User: The target is the replication-associated protein ORF2/G2P domain-containing protein from Oxalobacter.

Target sequence: MDRTATKGIGMNWYNEAYEIEGSLYEVWVEHIHDTLHSYKNTDWCDVTLSLKPYIFQEWGDYERLSHDEASKFIKELLKRLNIKVYGKAYRRHGKKLLCIPVIEANKMGRLHIHMFLSIPDYMQYDLDEFCVLVLDTAKELRWCESDKHAQNLVRHHKGIQDVDGWVSYILKDIERKPDILDVTNMHLPALA

Starting minibinder: MKITREDLKEAVKLFVKFIDKLNDDDDDDDDDDDIKKKMKKFLKKKGVDEFADIFLMLYFGMR

The predicted pose of the binder on its target:
């Protein structure tokens, strides 16, 4: 098998000559399952945020929320949270909250964020404070909906009682809707 | 060429590491071509260029 000269033309996008044994999606789901199981005794935060569908500009124009902008919202939110929680450990050593972020549209087409975040061990007696920190940080960002009917909910959990149930809930329809999981903002540490 | 299930498992582990490294750079200007270039460099260092299509599917097929 030679993978040298023809791959030198650029990134190998797809090669039908490859024989693939197994399902990439099943392996990916298994990896997420194993990660959650490895950390099932960690305290967790379940985050649901409603995002604005558009923002009016000064000159009479408006900006509509795109999937890319929602992903950038998650990136900035996680950056601010990691700085607030880990500081130099984040900036210099890449220590990050475990995160499985999901971008979903409701039936009206409005995007919302659903994230599962680890809560740092040093905050094990301050779980409510962590949830407030998450919500307050999200509200610093322009796309976070602040209407009184917005369903911005942040709840903590003492571990994961049903790992299979969590995986099934988080990853429902991922094979049919691969753009739901915001992989660029995901952080899954090495398995123990 | 045959890509086994164990190769897929290794590719997923490497992809998670790649995403962490990508996010450590904190580069907001990356477009899709920049990401693909970074993937190629990462995979070349690991000696697993055959994982390129897997990375593309994980990154672009899941967002």
């Amino acid at each position: 098998m030679d993978r040298t000269a023809t791959k030198g033309i650029g990134m190998n996008w797809y090669n039908e000559a490859y024989e693939i044994e197994g399902s990439l999606y099943e392996v990916w789901v298994e990896h997420i399952h194993d990660t959650l199981h490895s950390y099932k005794n960690t305290d967790w935060c379940d985050v649901t945020l409603s995002l604005k569908p558009y923002i009016f500009q000064e000159w009479g124009d408006y900006e509509r929320l795109s999937h890319d902008e929602a992903s950038k919202f998650i990136k900035e939110l996680l950056k601010r949270l990691n700085i607030k929680v880990y500081g130099k450990a984040y900036r210099r050593h890449g220590k990050k909250l475990l995160c499985i972020p999901v971008i979903e549209a409701n039936k009206m087409g409005r995007l919302h964020i659903h994230m599962f975040l680890s809560i740092p061990d040093y905050m094990q007696y301050d779980l409510d404070e962590f949830c407030v920190l998450v919500l307050d940080t999200a509200k610093e960002l322009r796309w976070c909906e602040s209407d009184k009917h917005a369903q911005n909910l942040v709840r903590h959990h003492k571990g994961i009682q049903d790992v299979d149930g969590w995986v099934s809930y988080i990853l429902k329809d991922i094979e049919r809707k691969p753009d739901i999981l915001d992989v660029t903002n995901m952080h899954l540490p090495a398995l123990a | 060429m045959k890509i086994t299930r164990e190769d897929l498992k290794e590719a997923v582990k490497l992809f998670v590491k790649f995403i962490d490294k990508l996010n450590d750079d904190d580069d907001d200007d990356d477009d899709d071509d920049d990401i693909k270039k970074k993937m190629k460099k990462f995979l070349k260092k690991k000696g697993v260029d055959e994982f390129a299509d897997i990375f593309l599917m994980l990154y672009f097929g899941m967002r």

Advisor: All structures and binding effects here are computed, not measured.

User: What is the expected binding outcome of the binder changes D24->M, D26->E and L56->S?

Advisor: Probably unchanged binding. M24 trades a salt bridge with target K96 for packing against target Y90 and K96, which may compensate. E26 loses the salt bridge to target K79, and position 56 has no steady contact either way. The starting design remains the baseline.

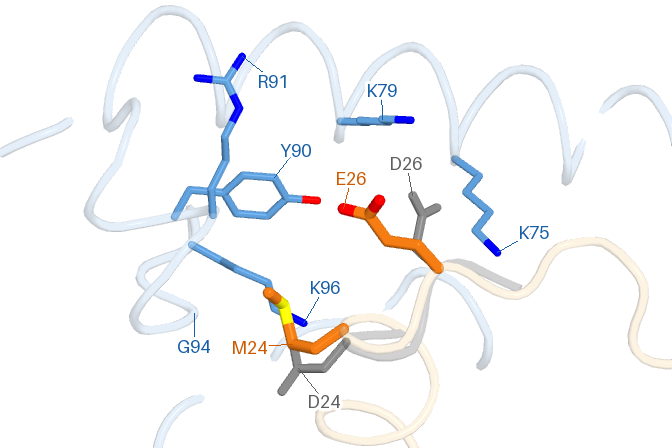
D24->M and D26->E near target K79, Y90 and K96, with old side chains gray, new ones orange and target residues blue. The close-ups each come from a single predicted structure, whose polar contacts are dashed; the text follows the consensus of the predictions, so the two can differ.

User: Would ordering K2->Q, R5->K and D53->K give me a better binder?

Advisor: No, a far worse one is predicted, with no reliable placement on the target. In the baseline, K2 rests against target E19, R5 forms a salt bridge with target E30, and D53 lies against target W13. Reversing the charge at 53 is the most drastic change, but any could be responsible.

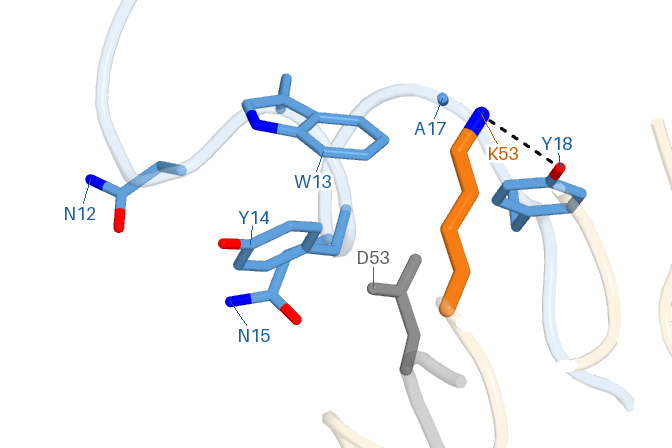
D53->K near target W13, N15 and Y18.

User: Is binding diminished with D28->W, M57->I and M62->F?

Advisor: No, it is predicted to be enhanced, and this becomes the baseline. The binder's loop residue 28 swaps a salt bridge with target K75 for packing on target K72 and K75. I57 keeps target L24 and adds M11 and W13, while F62 moves from target W28 and I174 to Y25. Extra hydrophobic contact may explain the gain.

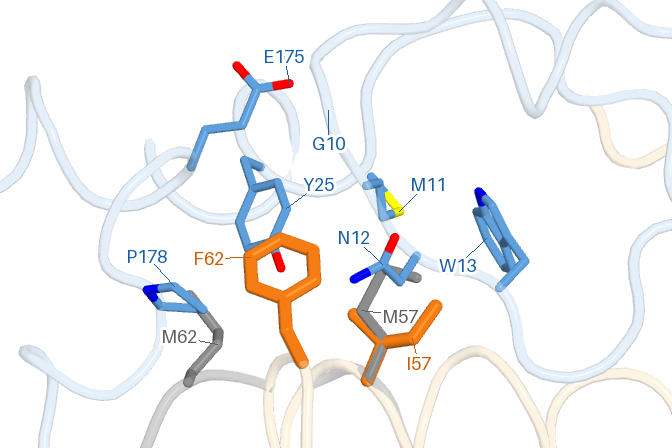
M62->F and M57->I near target M11, W13 and Y25, with the old binder laid onto the new pose.

User: Is I3->Y with W28->D an improvement or a regression?

Advisor: A predicted regression. In the binder's opening strand, Y3 still touches target I20 but loses the packing on target Y18 and backbone hydrogen bonds to target E19 and E21. Binder M1 loses its backbone bonds too, suggesting that the bulky ring disturbs strand pairing. D28 gives up tryptophan's packing and regains its old salt bridge.

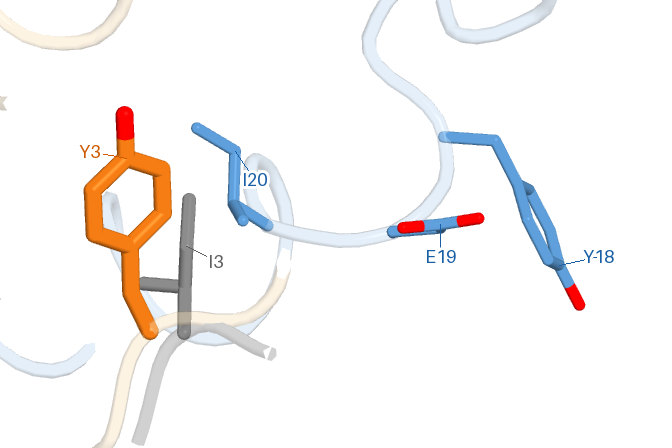
I3->Y beside target Y18, E19 and I20.

User: Report the expected outcome of K13->Y and D53->Q relative to the baseline.

Advisor: Likely severely impaired binding, with no dependable pose. K13 only grazes target H31, whereas D53 sits against target W13 and Y18 and hydrogen-bonds to the target's N15 backbone. That makes losing aspartate the likelier cause.

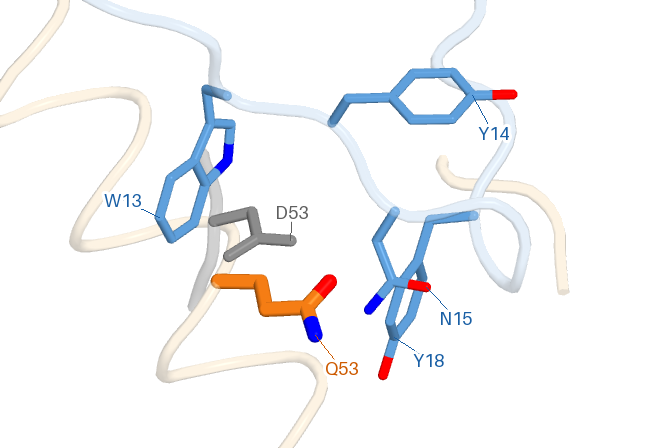
D53->Q near target W13, N15 and Y18.

User: What do M1->R and Y59->M do to binding?

Advisor: Nothing notable; predicted binding holds steady, and the baseline stays. R1 keeps the packing on target Y18 and backbone bond to target E19, though not the bond to A17. M59 only brushes target T184, where tyrosine packs. Both positions seem to tolerate some change.

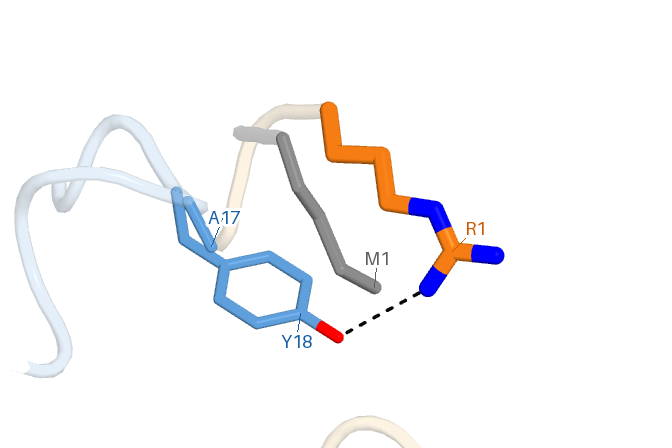
M1->R beside target A17 and Y18.

User: What is the expected outcome of L58->F, Y59->W and G61->T?

Advisor: Probably improved binding, so all are carried forward. In the binder's third helix, F58 keeps leucine's contacts with target L24 and W28, and W59 stays on target T184. T61 packs against target P178, which glycine hardly reaches. Larger side chains may fill this mostly hydrophobic surface better. Binder D53 also gains a hydrogen bond to target Y18.

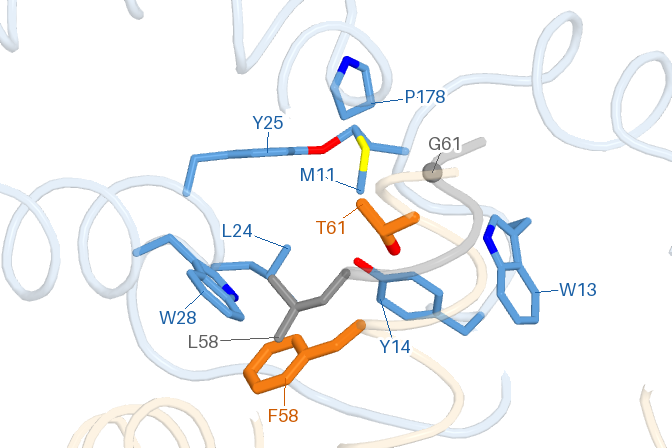
G61->T and L58->F near target L24, W28 and P178.

User: Would ordering K13->E, I57->D and F62->M give me a better binder?

Advisor: No, a much worse one is expected. F62 by now nestles among target L24, Y25, W28, I174, P178, L181 and V183; methionine retains only Y25, W28 and V183. D57 loses isoleucine's packing on target Y14, while position 13 still just skims target H31. Lost hydrophobic contact is the likely cost.

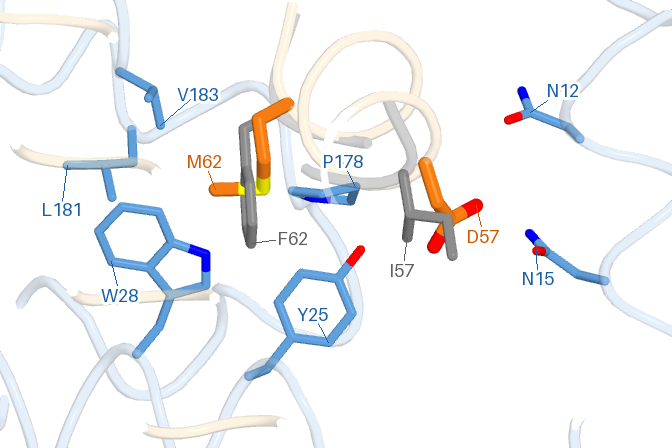
F62->M and I57->D near target N12, N15, Y25, W28 and V183.

User: Is binding diminished with R5->K, V12->A and D53->N?

Advisor: Yes, greatly diminished in the prediction. K5 loses arginine's salt bridge to target E30, packing on target V27 and backbone bond to target E21, so positive charge alone seems insufficient. The smaller A12 keeps target W28 but loses H31. N53 preserves aspartate's contacts with target Y18, so they reveal no cost there.

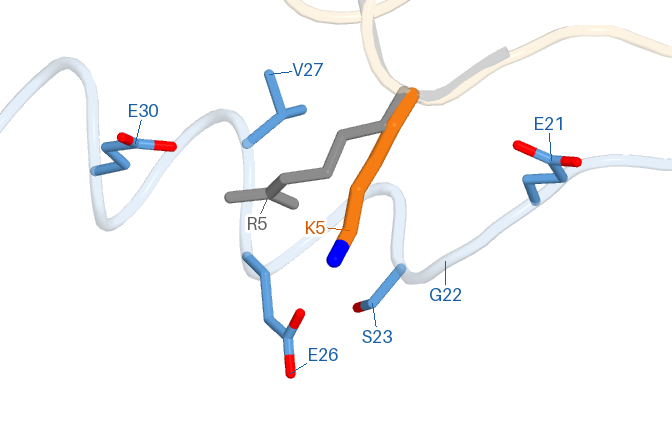
R5->K near target E21, V27 and E30.

User: Is the design with I3->M, V16->P and F60->M an improvement or a regression?

Advisor: A predicted regression that the contacts explain poorly. M3 preserves the strand pairing, P16 still meets target W28 and L188, and M60 merely grazes target I9, though binder W28 leaves target T184. Proline lacks a backbone NH and may destabilize the binder's first helix.

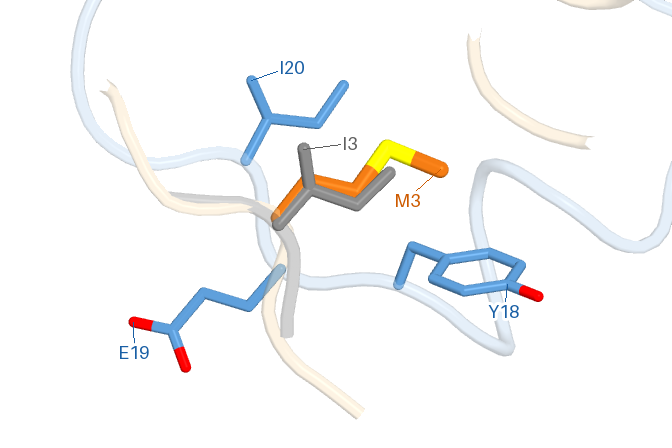
I3->M beside target Y18, E19 and I20.

User: Report the expected outcome of V12->H and T61->M.

Advisor: Likely impaired binding. H12 adds packing on target V27 and a hydrogen bond to target H31, and M61 moves from target P178 to L24 and Y25. However, binder V16 loses target W28 and L188, so the larger residues may displace useful packing nearby.

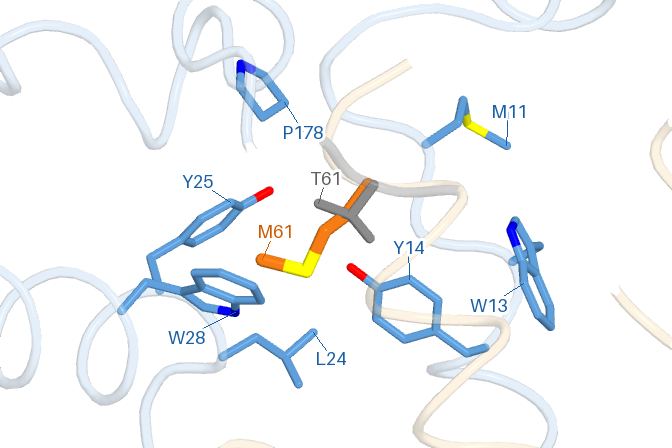
T61->M near target L24, Y25 and P178.

User: What do K9->D, D20->Y and T61->V do to binding?

Advisor: They sharply weaken predicted binding, leaving no credible pose. In the baseline, K9 lies on target V27 and T61 on target P178. D20 forms a salt bridge with target K96 and a hydrogen bond to target H187. Tyrosine cannot supply that charge, a plausible but unisolated cause.

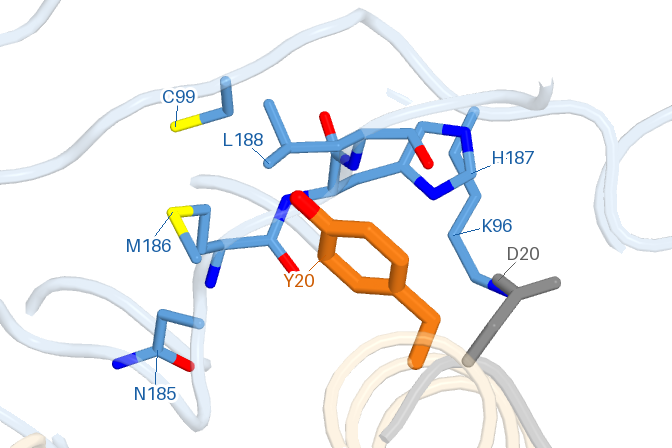
D20->Y near target K96 and H187, with the variant laid onto the earlier design's pose.

User: What is the expected outcome of V16->M and D32->L?

Advisor: Probably improved binding, making this the baseline. M16 keeps valine's contacts with target W28 and L188, and its longer, flexible side chain also reaches target M186. That plausibly drives the gain, though position 32, without steady target contact before or after, could act through the binder's fold.

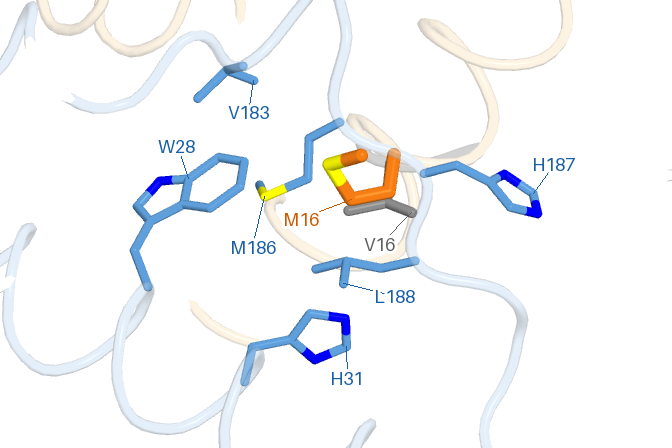
V16->M near target W28, M186 and L188.

User: Would ordering L8->H, K9->P and F62->W give me a better binder?

Advisor: No, a far worse one is predicted, and its placement is uncertain. Histidine brings polarity where L8 packs on target L24 and V27. Proline may break the helix where K9 meets target V27, and tryptophan may overfill the pocket around F62.

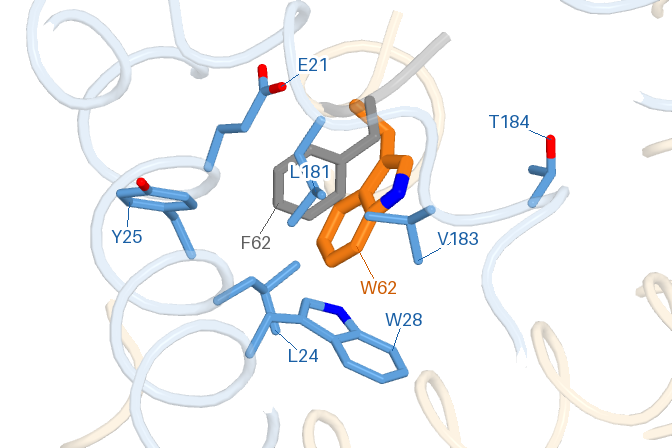
F62->W near target L24, W28, L181 and V183.

User: Is binding diminished with I3->P, D53->E and F62->L?

Advisor: Yes, predicted binding drops steeply and the pose shifts. P3 loses the backbone bonds to target E19 and E21, as might follow from proline's missing NH, and binder M1 detaches too. E53 loses target Y18, and L62 keeps only target W28 and V183 from phenylalanine's pocket.

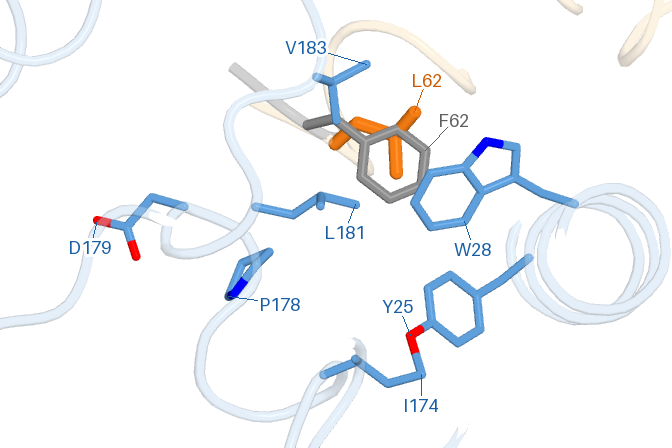
F62->L near target W28, I174, L181 and V183.

User: Which design is best overall?

Advisor: The one carrying V16->M, D28->W, D32->L, M57->I, L58->F, Y59->W, G61->T and M62->F. It is predicted to bind far better than the start, with a confidently modelled interface.

Final sequence: MKITREDLKEAVKLFMKFIDKLNDDDDWDDDLDDIKKKMKKFLKKKGVDEFADIFLIFWFTFR

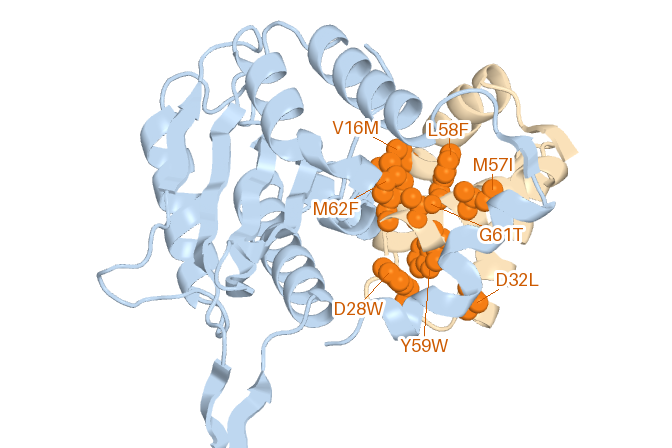
The whole final complex, with the target pale blue, the binder pale orange and side chains differing from the start as orange spheres.

User: What does this target want from a binder?

Advisor: The predictions favor hydrophobic coverage around target L24 and W28, from binder L8, V12, M16, F58 and especially F62. Nearby, they favor I57 against target W13 and Y14, T61 against target P178, and tryptophans at binder positions 28 and 59 against target T184. Binder I3 supports strand pairing along target E19 to E21. The favored polar anchors are R5 with target E30, D20 with target K96 and H187, and D53 with target Y18.

Since changes come in groups, individual credit remains tentative. The predictions argue against prolines in the opening strand or first helix, a charge at 57, resizing V12, and replacing I3, F62 or the polar anchors, even with similar residues.